# Fitting a helical minibinder to a fish metalloendopeptidase

The site on this metalloendopeptidase from Osteoglossocephalai posed a problem of mixed chemistry. Nonpolar side chains, which favor burial, lay close to charged ones, which give up water reluctantly unless offered a polar partner. A binder had to accommodate both.

Target sequence: MDPALILGLLSMAVRSCASPVQNSPAVDGGQAGIKRQFAEQLLGLRDVTAMDKILETNSWRGGHARLPLREGDIAQLPGTGPRSAIACPGNSCLWPKAVDGFVYVPYRLSPEYVDMDRITIELGILDISSRTCVKFVPRTHEDDFLDIQPHSGCWSYLGRTGGAQTLSLQSPGCMWSGVVSHELMHALGFVHEQSRSDRNRYVTIKWENIVEGQEHNFKKYETNNLKTPYDYGSIMHYGRYAFSEDGDPTIVPKPDPRTPIGQRDGPSATDLHKINLLYNCGEQRLSSVSSFSGHSAQWSTIALDTQPLSTLIW

Starting binder sequence: SEDEEEKEFKKKAFKKLMKQMKKVYMRFKKIKAKGSENAEEELKKAVKEFKKAEKEAFDFLFN

Predicted complex (target, then binder):
């Protein structure tokens, strides 16, 4: 176990005990805030999601971070404008499919990551690679790759940008496999779930509860929803209090406002299904079923066998 | 004081969760070094155990 990871997690635990999210006296008013927090925890409305952790981590980046982020964790390429990174003519933002039907996404892990961090990152990778045709593989000489770095914050570009593209996973703040999978899904071309063009059928945005000047983080996109249902449990869904000014909900599901939104465990079944649809993994499966079946039987060797365990053990 | 006692209790509980995660990490190292014919099933079990410990640590820290 890396002592730095332990100290980081202990520091966060102490802050949670000593300074709970509603430990702001002026905001909570004391007793009323505590009772509301307790009731919300009992109903599961206060469960921290992967996106909640990302937003918390990214709030400490400093106000003038070098790279502005959209929706809390999406970086934009310089000079392309806000919507150009999302609009991908002719699938130019998708990672290419190889002749064997798999989609190989090369990546590099910074040598600065300690062993525990490397395992966490590789488990986030595995959550996608073991259940889709998208295979994250260690980079050798590929021009297009994910450069996974322990920079400040958790963030990614949207889709394949061409060349080396940074995917930031701060240690320790981002060292959760669900956070890793979340950022990897951005790199595959997925926006946040509540940014779907049809989101108004499923959630209400409480604009009055959003931090002033942050309303742009709730804009809808013209999305290809792949004929998939709205997924309240998507790893890509905001939590209930994302960008909240005073601790009131900013997103309320409907018809039942108590429906849980977001989670932290990893890609949902629908998240994985959307990946498989976007990258046509079913077509690969039809033409190479026997190799894909053998691939699933060798799941553990592919996920960890593409790198010597000596790089994980150190 | 009550605050200091609660902080010490949470610190001890967190250390126990981190010990469990380290145990599973050491299992990953052993499985790969061993190279046995059962490595795939052993690895799948280790992944599940790590994910369970991670979820418990996350829940403890942030819920």

The 63-residue binder had two helices and a short tail. Its Met21, Tyr25, Phe28, Val47 and Phe50 covered a nonpolar stripe formed by Met116, Ile119 and Leu123 on a target helix, flanked by the acidic Asp115 and Asp127. The end of the second helix and the tail met a neighboring region around target Lys53, Trp176, Ser177 and Arg264.

All structures and binding effects described here were computed, not measured. A script chose the swaps, and each variant was built on the baseline, meaning the best design so far.

## Variant 1: Ala13Glu/Asp59Asn/Leu61Ser

In silico, Ala13Glu/Asp59Asn/Leu61Ser improved affinity over the starting design and became the baseline. In the tail, Leu61 had rested against target Ala13 and Trp176, whereas serine kept the tryptophan contact and hydrogen-bonded to target Lys53. On the second helix, Asp59Asn traded a salt bridge with target Arg264 for a hydrogen bond. Binder position 13 made no lasting contact either way.

The pose shifted, bringing binder Phe14 and Ala57 onto target Trp176. Better coverage of that ring may have helped, although no swap could be credited alone.

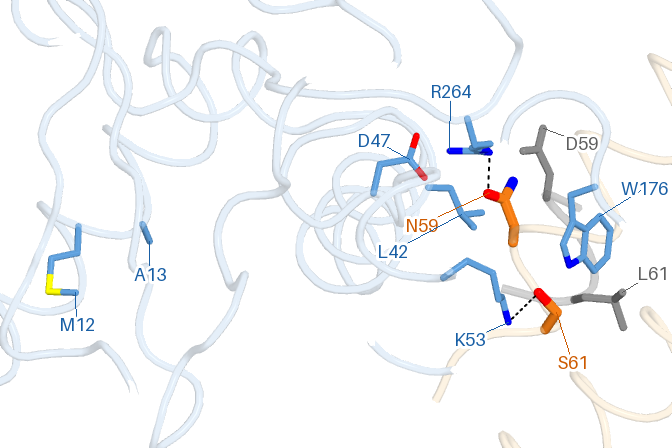
Leu61Ser and Asp59Asn near target Lys53, Trp176 and Arg264, with old side chains gray, new ones orange and target residues blue. Throughout, dashed lines are the polar contacts of just the one model drawn; the text goes by what most predictions agree on, which may be fewer bonds.

## Variant 2: Tyr25Leu/Lys52Glu

Predicted affinity for Tyr25Leu/Lys52Glu was improved, and both swaps were carried forward. On the first helix, Tyr25 had touched target Asp115 and Ile119, hydrogen-bonding to the former. Leucine lost that bond but added contact with target Met116 in a shifted pose, suggesting that an aliphatic side chain fitted the stripe well. Binder position 52 stayed outside the interface, though its charge reversal could have contributed.

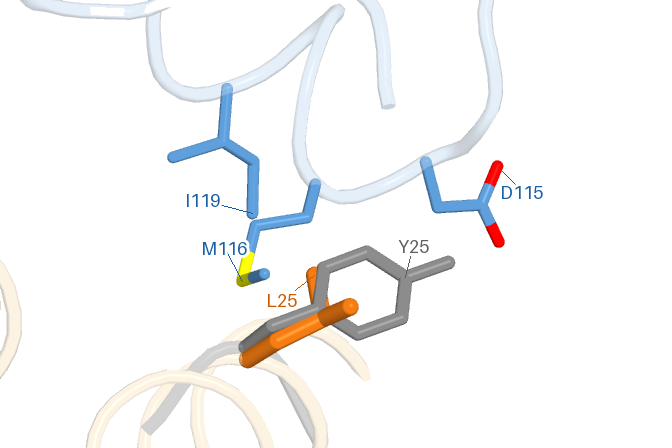
Tyr25Leu beside target Asp115, Met116 and Ile119, with the old binder laid onto the new pose.

## Variant 3: Glu5Lys/Glu40Asp/Glu54Arg

Glu5Lys/Glu40Asp/Glu54Arg sent modelled binding far below the baseline and was discarded. No reliable pose emerged, leaving only the old contacts as clues. Binder Glu5 and Glu40 had lacked steady partners, but Glu54, on the second helix, had lain against target Trp176 and hydrogen-bonded to the backbone and side chain of Ser177. Arginine, longer and a hydrogen-bond donor, probably could not replace that carboxylate.

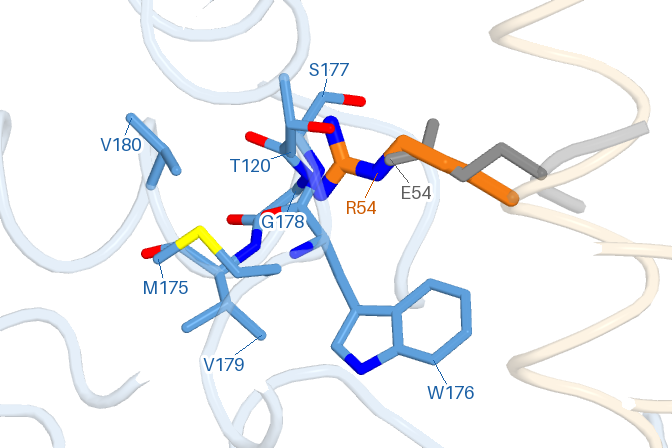
Glu54Arg near target Trp176 and Ser177, with the variant laid onto the earlier pose.

## Variant 4: Glu6Leu/Lys22Glu/Phe62Pro

Glu6Leu/Lys22Glu/Phe62Pro made for a better predicted binder, which became the baseline. On the first helix, position 6 lost contact with target Phe38, while position 22 stayed against target Met116. In the tail, proline gave up the phenylalanine's contacts with target Val48, Asp52 and Glu56. The pose moved, and binder Ser61 lost its backbone hydrogen bond to target Lys53. These losses did not explain the gain.

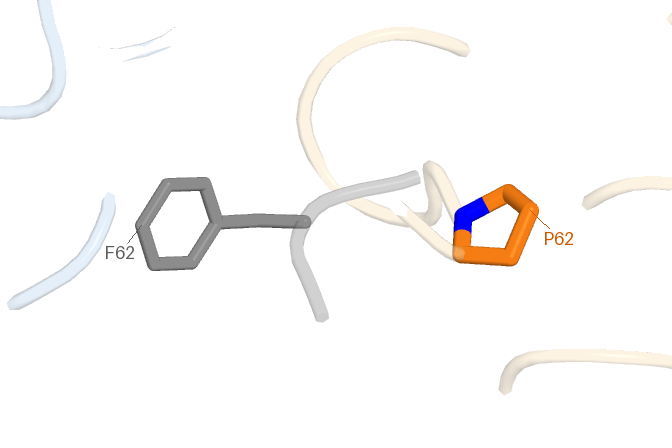
Phe62Pro, with the old binder laid onto the new pose and no target residue close enough to draw.

## Variant 5: Glu22Asp/Leu25Glu/Lys32Leu

Glu22Asp/Leu25Glu/Lys32Leu appeared strongly unfavorable to computed binding, so the baseline stood. The variant could not be placed with confidence. Binder Glu22 had touched target Met116, and binder Lys32 had hydrogen-bonded to the backbone of target Leu312. Leu25Glu put a negative charge where leucine had met the stripe and target Asp115, plausibly contributing to the loss.

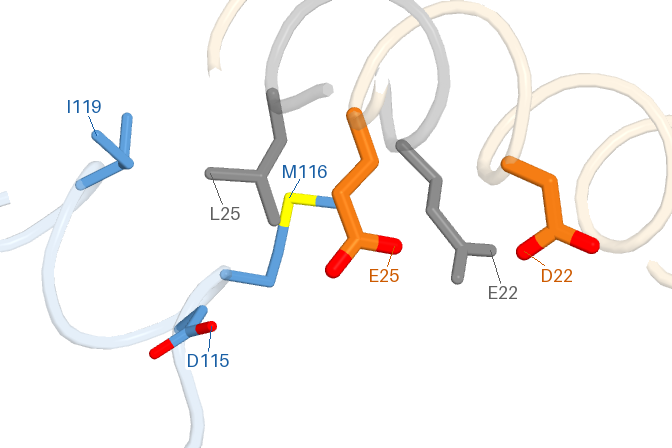
Leu25Glu and Glu22Asp near target Asp115, Met116 and Ile119, laid onto the earlier pose.

## Variant 6: Glu2Asp/Met21Gln/Glu22Lys

In silico, the affinity of Glu2Asp/Met21Gln/Glu22Lys declined steeply, and the swaps were dropped. In a shifted pose, binder Asp2 reached target Ile34, Gln21 still met target Met116, and Lys22 only grazed it. Earlier baselines had tolerated Lys22, so suspicion fell on Met21Gln, which set a polar amide against a nonpolar partner. That swap was not isolated, however.

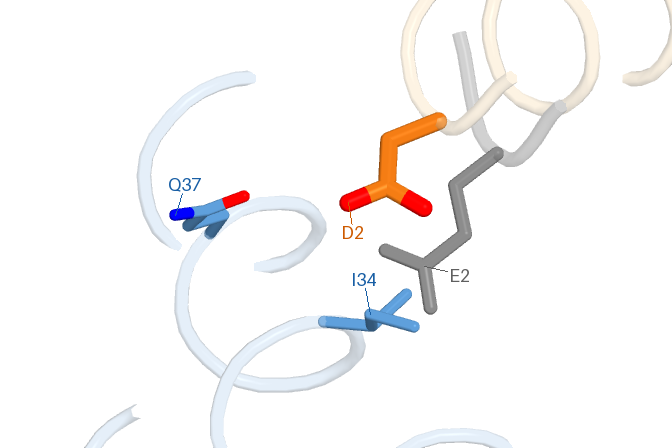
Glu2Asp near target Ile34 and Gln37, with the old binder laid onto the new pose.

## Variant 7: Leu6Ile/Phe28Lys/Phe50Asp

Predicted affinity for Leu6Ile/Phe28Lys/Phe50Asp was severely compromised, leaving the baseline in place. Binder Leu6 had no regular partner, but Phe28 had touched target Ile119 and Trp314, and Phe50 had spanned the stripe from the second helix. Burying charges in place of both rings would probably be costly, although there was no trustworthy pose to inspect.

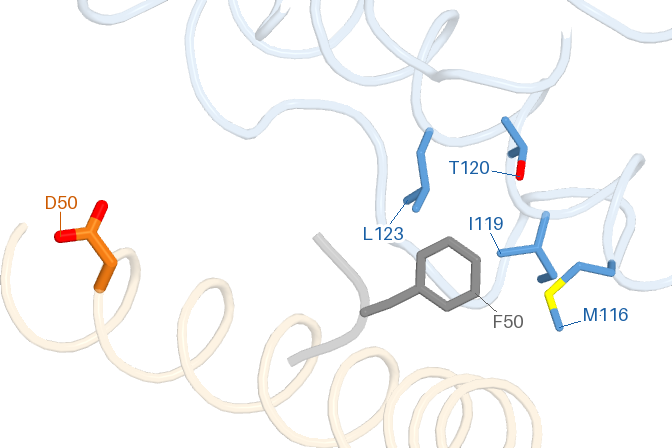
Phe50Asp near target Met116, Ile119 and Leu123, laid onto the earlier pose.

## Variant 8: Asn59Gln

Asn59Gln left modelled binding about level with the baseline and was not kept. The longer amide exchanged a hydrogen bond to target Arg264 for packing against target Leu45. As the pose adjusted, binder Phe9 and Lys10 reached target Leu42 and Leu45, respectively, and the backbone of binder Lys55 bonded to Arg264. Gains and losses may have cancelled.

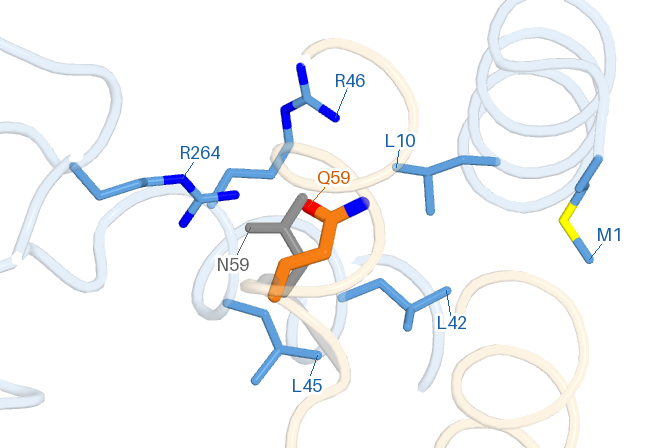
Asn59Gln among target Leu42, Leu45 and Arg264.

## Variant 9: Glu40Ile/Phe50Val/Glu54Arg

Glu40Ile/Phe50Val/Glu54Arg made for a far worse predicted binder and was set aside. Its placement was uncertain. In the baseline, binder Glu40 had touched target Pro308 and hydrogen-bonded to the Leu309 backbone, which an isoleucine side chain cannot do. Valine offered the stripe less surface than Phe50, and arginine again removed the carboxylate serving target Ser177. Any of these could have mattered.

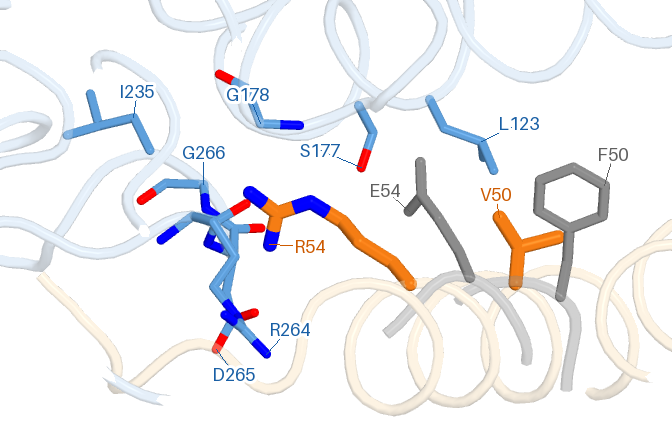
Glu54Arg and Phe50Val near target Leu123, Ser177 and Arg264, laid onto the earlier pose.

## Variant 10: Phe28Ile/Leu43Asn/Ala57Val

Phe28Ile/Leu43Asn/Ala57Val seemed highly unfavorable to computed binding and was not adopted. No dependable pose was found. Binder Phe28 had contacted target Ile119 and Trp314, while on the second helix Leu43 had met target Leu309 and Ser310, and Ala57 target Trp176. Valine may have crowded Trp176, and all three replacements could have been less comfortable in these helices.

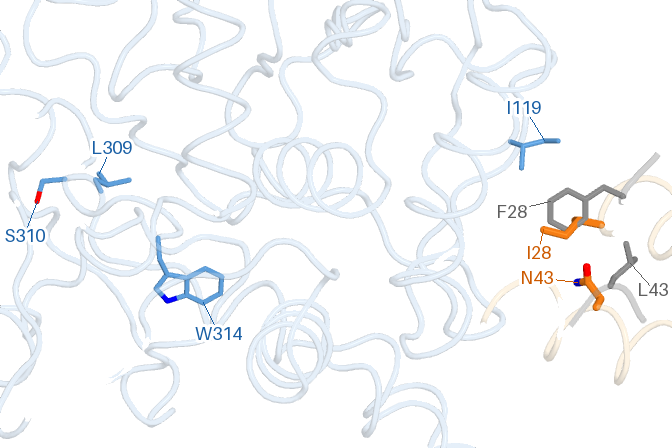
Leu43Asn and Phe28Ile with target Ile119, Leu309, Ser310 and Trp314.

## Variant 11: Glu5Lys/Leu43Val/Phe60Tyr

In silico, the affinity of Glu5Lys/Leu43Val/Phe60Tyr was on par with the baseline, which was retained. Binder Val43 kept target Leu309 but lost Ser310. At previously unengaged positions, Lys5 met target Met1 and Tyr60 brushed target Leu45. The shifted binder also gained packing on target Trp314 while losing some around Pro308 and Leu309, apparently an even trade.

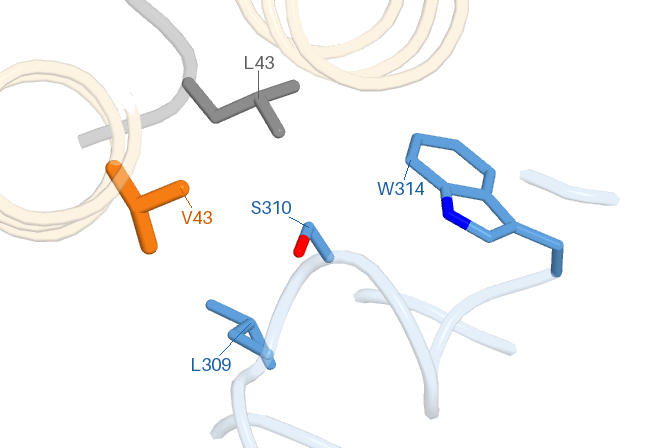
Leu43Val beside target Leu309, Ser310 and Trp314.

## Variant 12: Lys51Leu

Predicted affinity for Lys51Leu was badly compromised, and the swap was rejected. This second-helix lysine had lain against target Leu123 and formed a salt bridge with target Asp127. With leucine, no convincing pose remained. Because the swap came alone, the loss belonged to this position, and the likeliest reason was that leucine supplied hydrocarbon without the complementary charge.

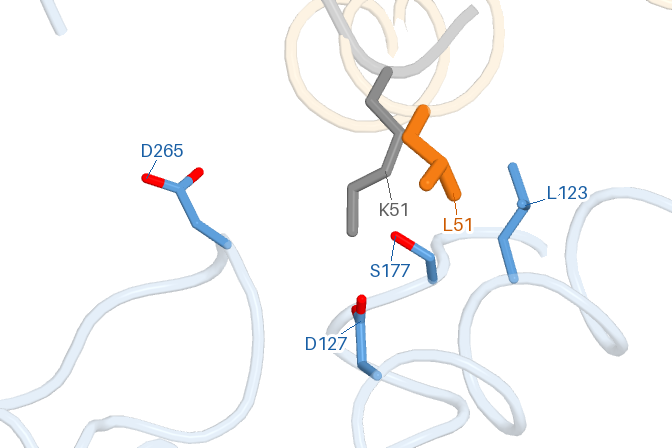
Lys51Leu near target Leu123 and Asp127, laid onto the earlier pose.

## Variant 13: Lys10Leu/Met18Arg/Glu54Asp

With Lys10Leu/Met18Arg/Glu54Asp, modelled binding fell sharply, and the baseline stayed. Binder Lys10 had made no steady contact, and Met18 had only skimmed target Met116. Glu54Asp preserved charge but shortened the side chain, perhaps leaving target Ser177 out of reach. The pose was unresolved, and the first-helix swaps could also have been responsible.

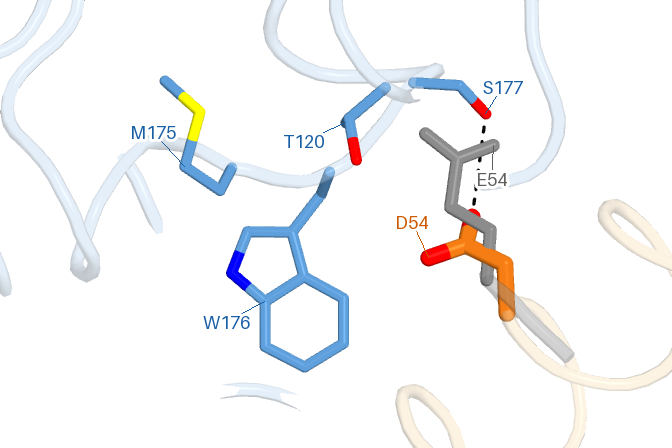
Glu54Asp with target Thr120, Met175, Trp176 and Ser177.

## Variant 14: Glu2Asp/Phe9Ala/Leu25Glu

Glu2Asp/Phe9Ala/Leu25Glu made for a worse predicted binder and was discarded. In the altered pose, binder Asp2 grazed target Ile34, and position 9 remained unengaged. Glu25 retained leucine's contacts with target Asp115, Met116 and Ile119, but brought its negative charge close to Asp115. Repulsion was therefore a plausible cost, even with the packing partners preserved.

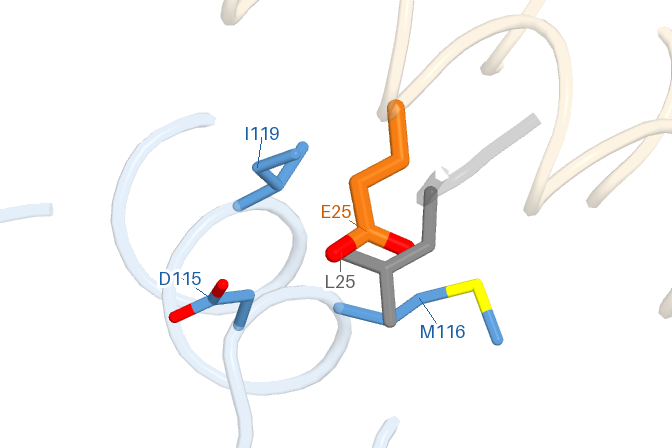
Leu25Glu beside target Asp115, Met116 and Ile119.

## Variant 15: Phe28Met

Placed in the baseline, Phe28Met appeared favorable to computed binding and was carried forward. Methionine kept this first-helix position against target Ile119 but lost target Trp314 as the pose shifted. The gain belonged to this swap alone, though the contacts did not reveal why. A flexible, unbranched side chain may have settled more easily against the stripe.

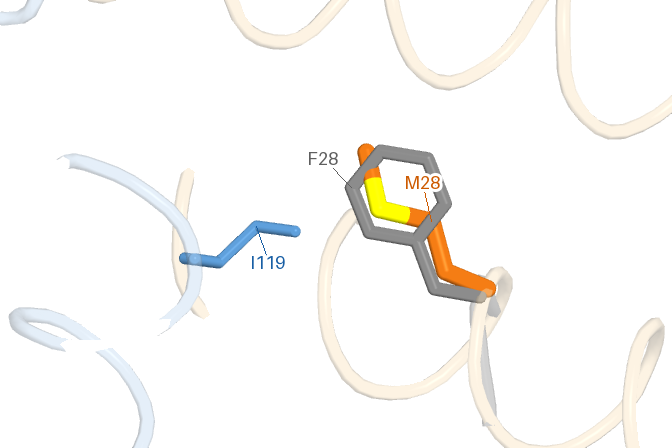
Phe28Met beside target Ile119, with the old binder laid onto the new pose.

## Variant 16: Asn63Phe

In silico, Asn63Phe roughly matched the baseline's affinity and was not kept. The terminal asparagine had hydrogen-bonded to target Lys53 and touched target Glu56. In a shifted pose, phenylalanine bonded to Lys53 through its backbone and met target Pro172, while binder Ser61 lost its bond to Lys53. New packing may have offset the lost polar contact.

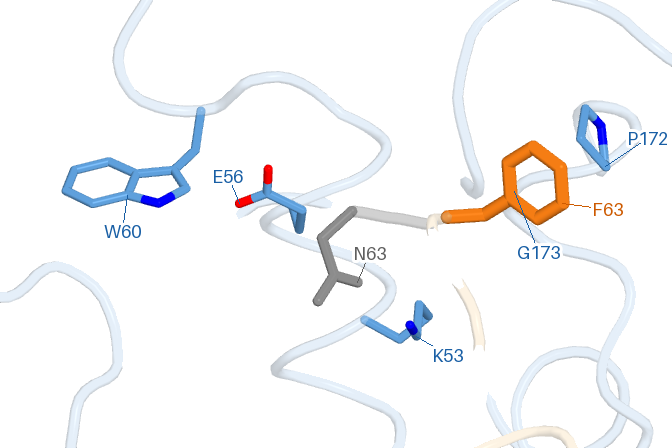
Asn63Phe near target Lys53, Glu56 and Pro172.

## Variant 17: Asp3Ser/Phe50Thr

Predicted affinity for Asp3Ser/Phe50Thr was greatly reduced, and the baseline held. Where binder Phe50 had covered target Met116, Ile119 and Leu123, the smaller, more polar threonine reached only Leu123. The pose moved, with binder Ser3 hydrogen-bonding to target Gln37 and the first helix gaining contact with target Ile34 and Phe38. Those additions apparently could not compensate for uncovering the stripe.

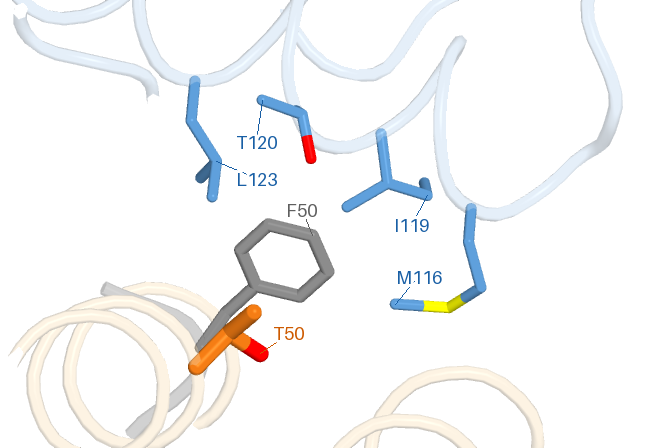
Phe50Thr with target Met116, Ile119, Thr120 and Leu123.

## The resulting design and what the target favored

Variant 15 was the best design overall, with a confidently modelled interface and far better predicted binding than the start. It carried Glu6Leu/Ala13Glu/Lys22Glu/Tyr25Leu/Phe28Met/Lys52Glu/Asp59Asn/Leu61Ser/Phe62Pro.

Final binder sequence: SEDEELKEFKKKEFKKLMKQMEKVLMRMKKIKAKGSENAEEELKKAVKEFKEAEKEAFNFSPN

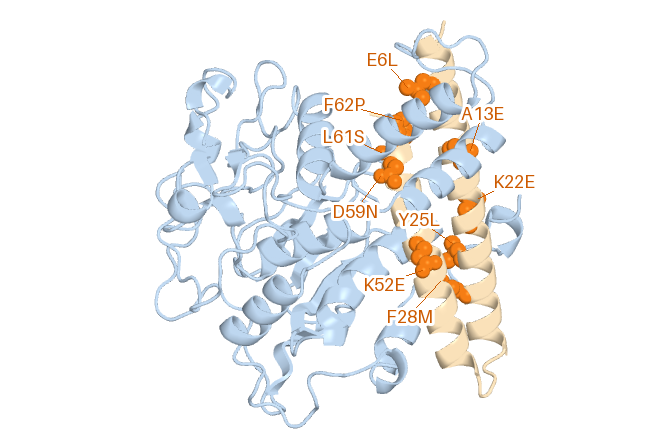
The whole final complex, with the target pale blue, the binder pale orange and side chains that differ from the start as orange spheres.

The predictions favored nonpolar cover for target Met116, Ile119 and Leu123: a large ring at binder position 50, leucine at 25, and methionine at 21 and 28. Of these, only position 28 was tested alone. Beside the stripe, they favored a positive side chain at 51 facing target Asp127. Binder Lys29 and Lys55 formed further salt bridges with target Asp115 and Asp265 but were never varied.

Around target Trp176, the favored designs kept binder Glu54 bonded to target Ser177, with binder Phe14, Ala57 and Phe58 against the ring and Ser61 bonded to target Lys53. Binder positions 59 and 63 each tolerated a replacement.

The clearest swap to avoid was Lys51Leu. Grouped swaps also argued against small or charged residues at binder position 50, arginine or aspartate at 54, and an acid at 25, and more tentatively against polar residues at 21 and 28.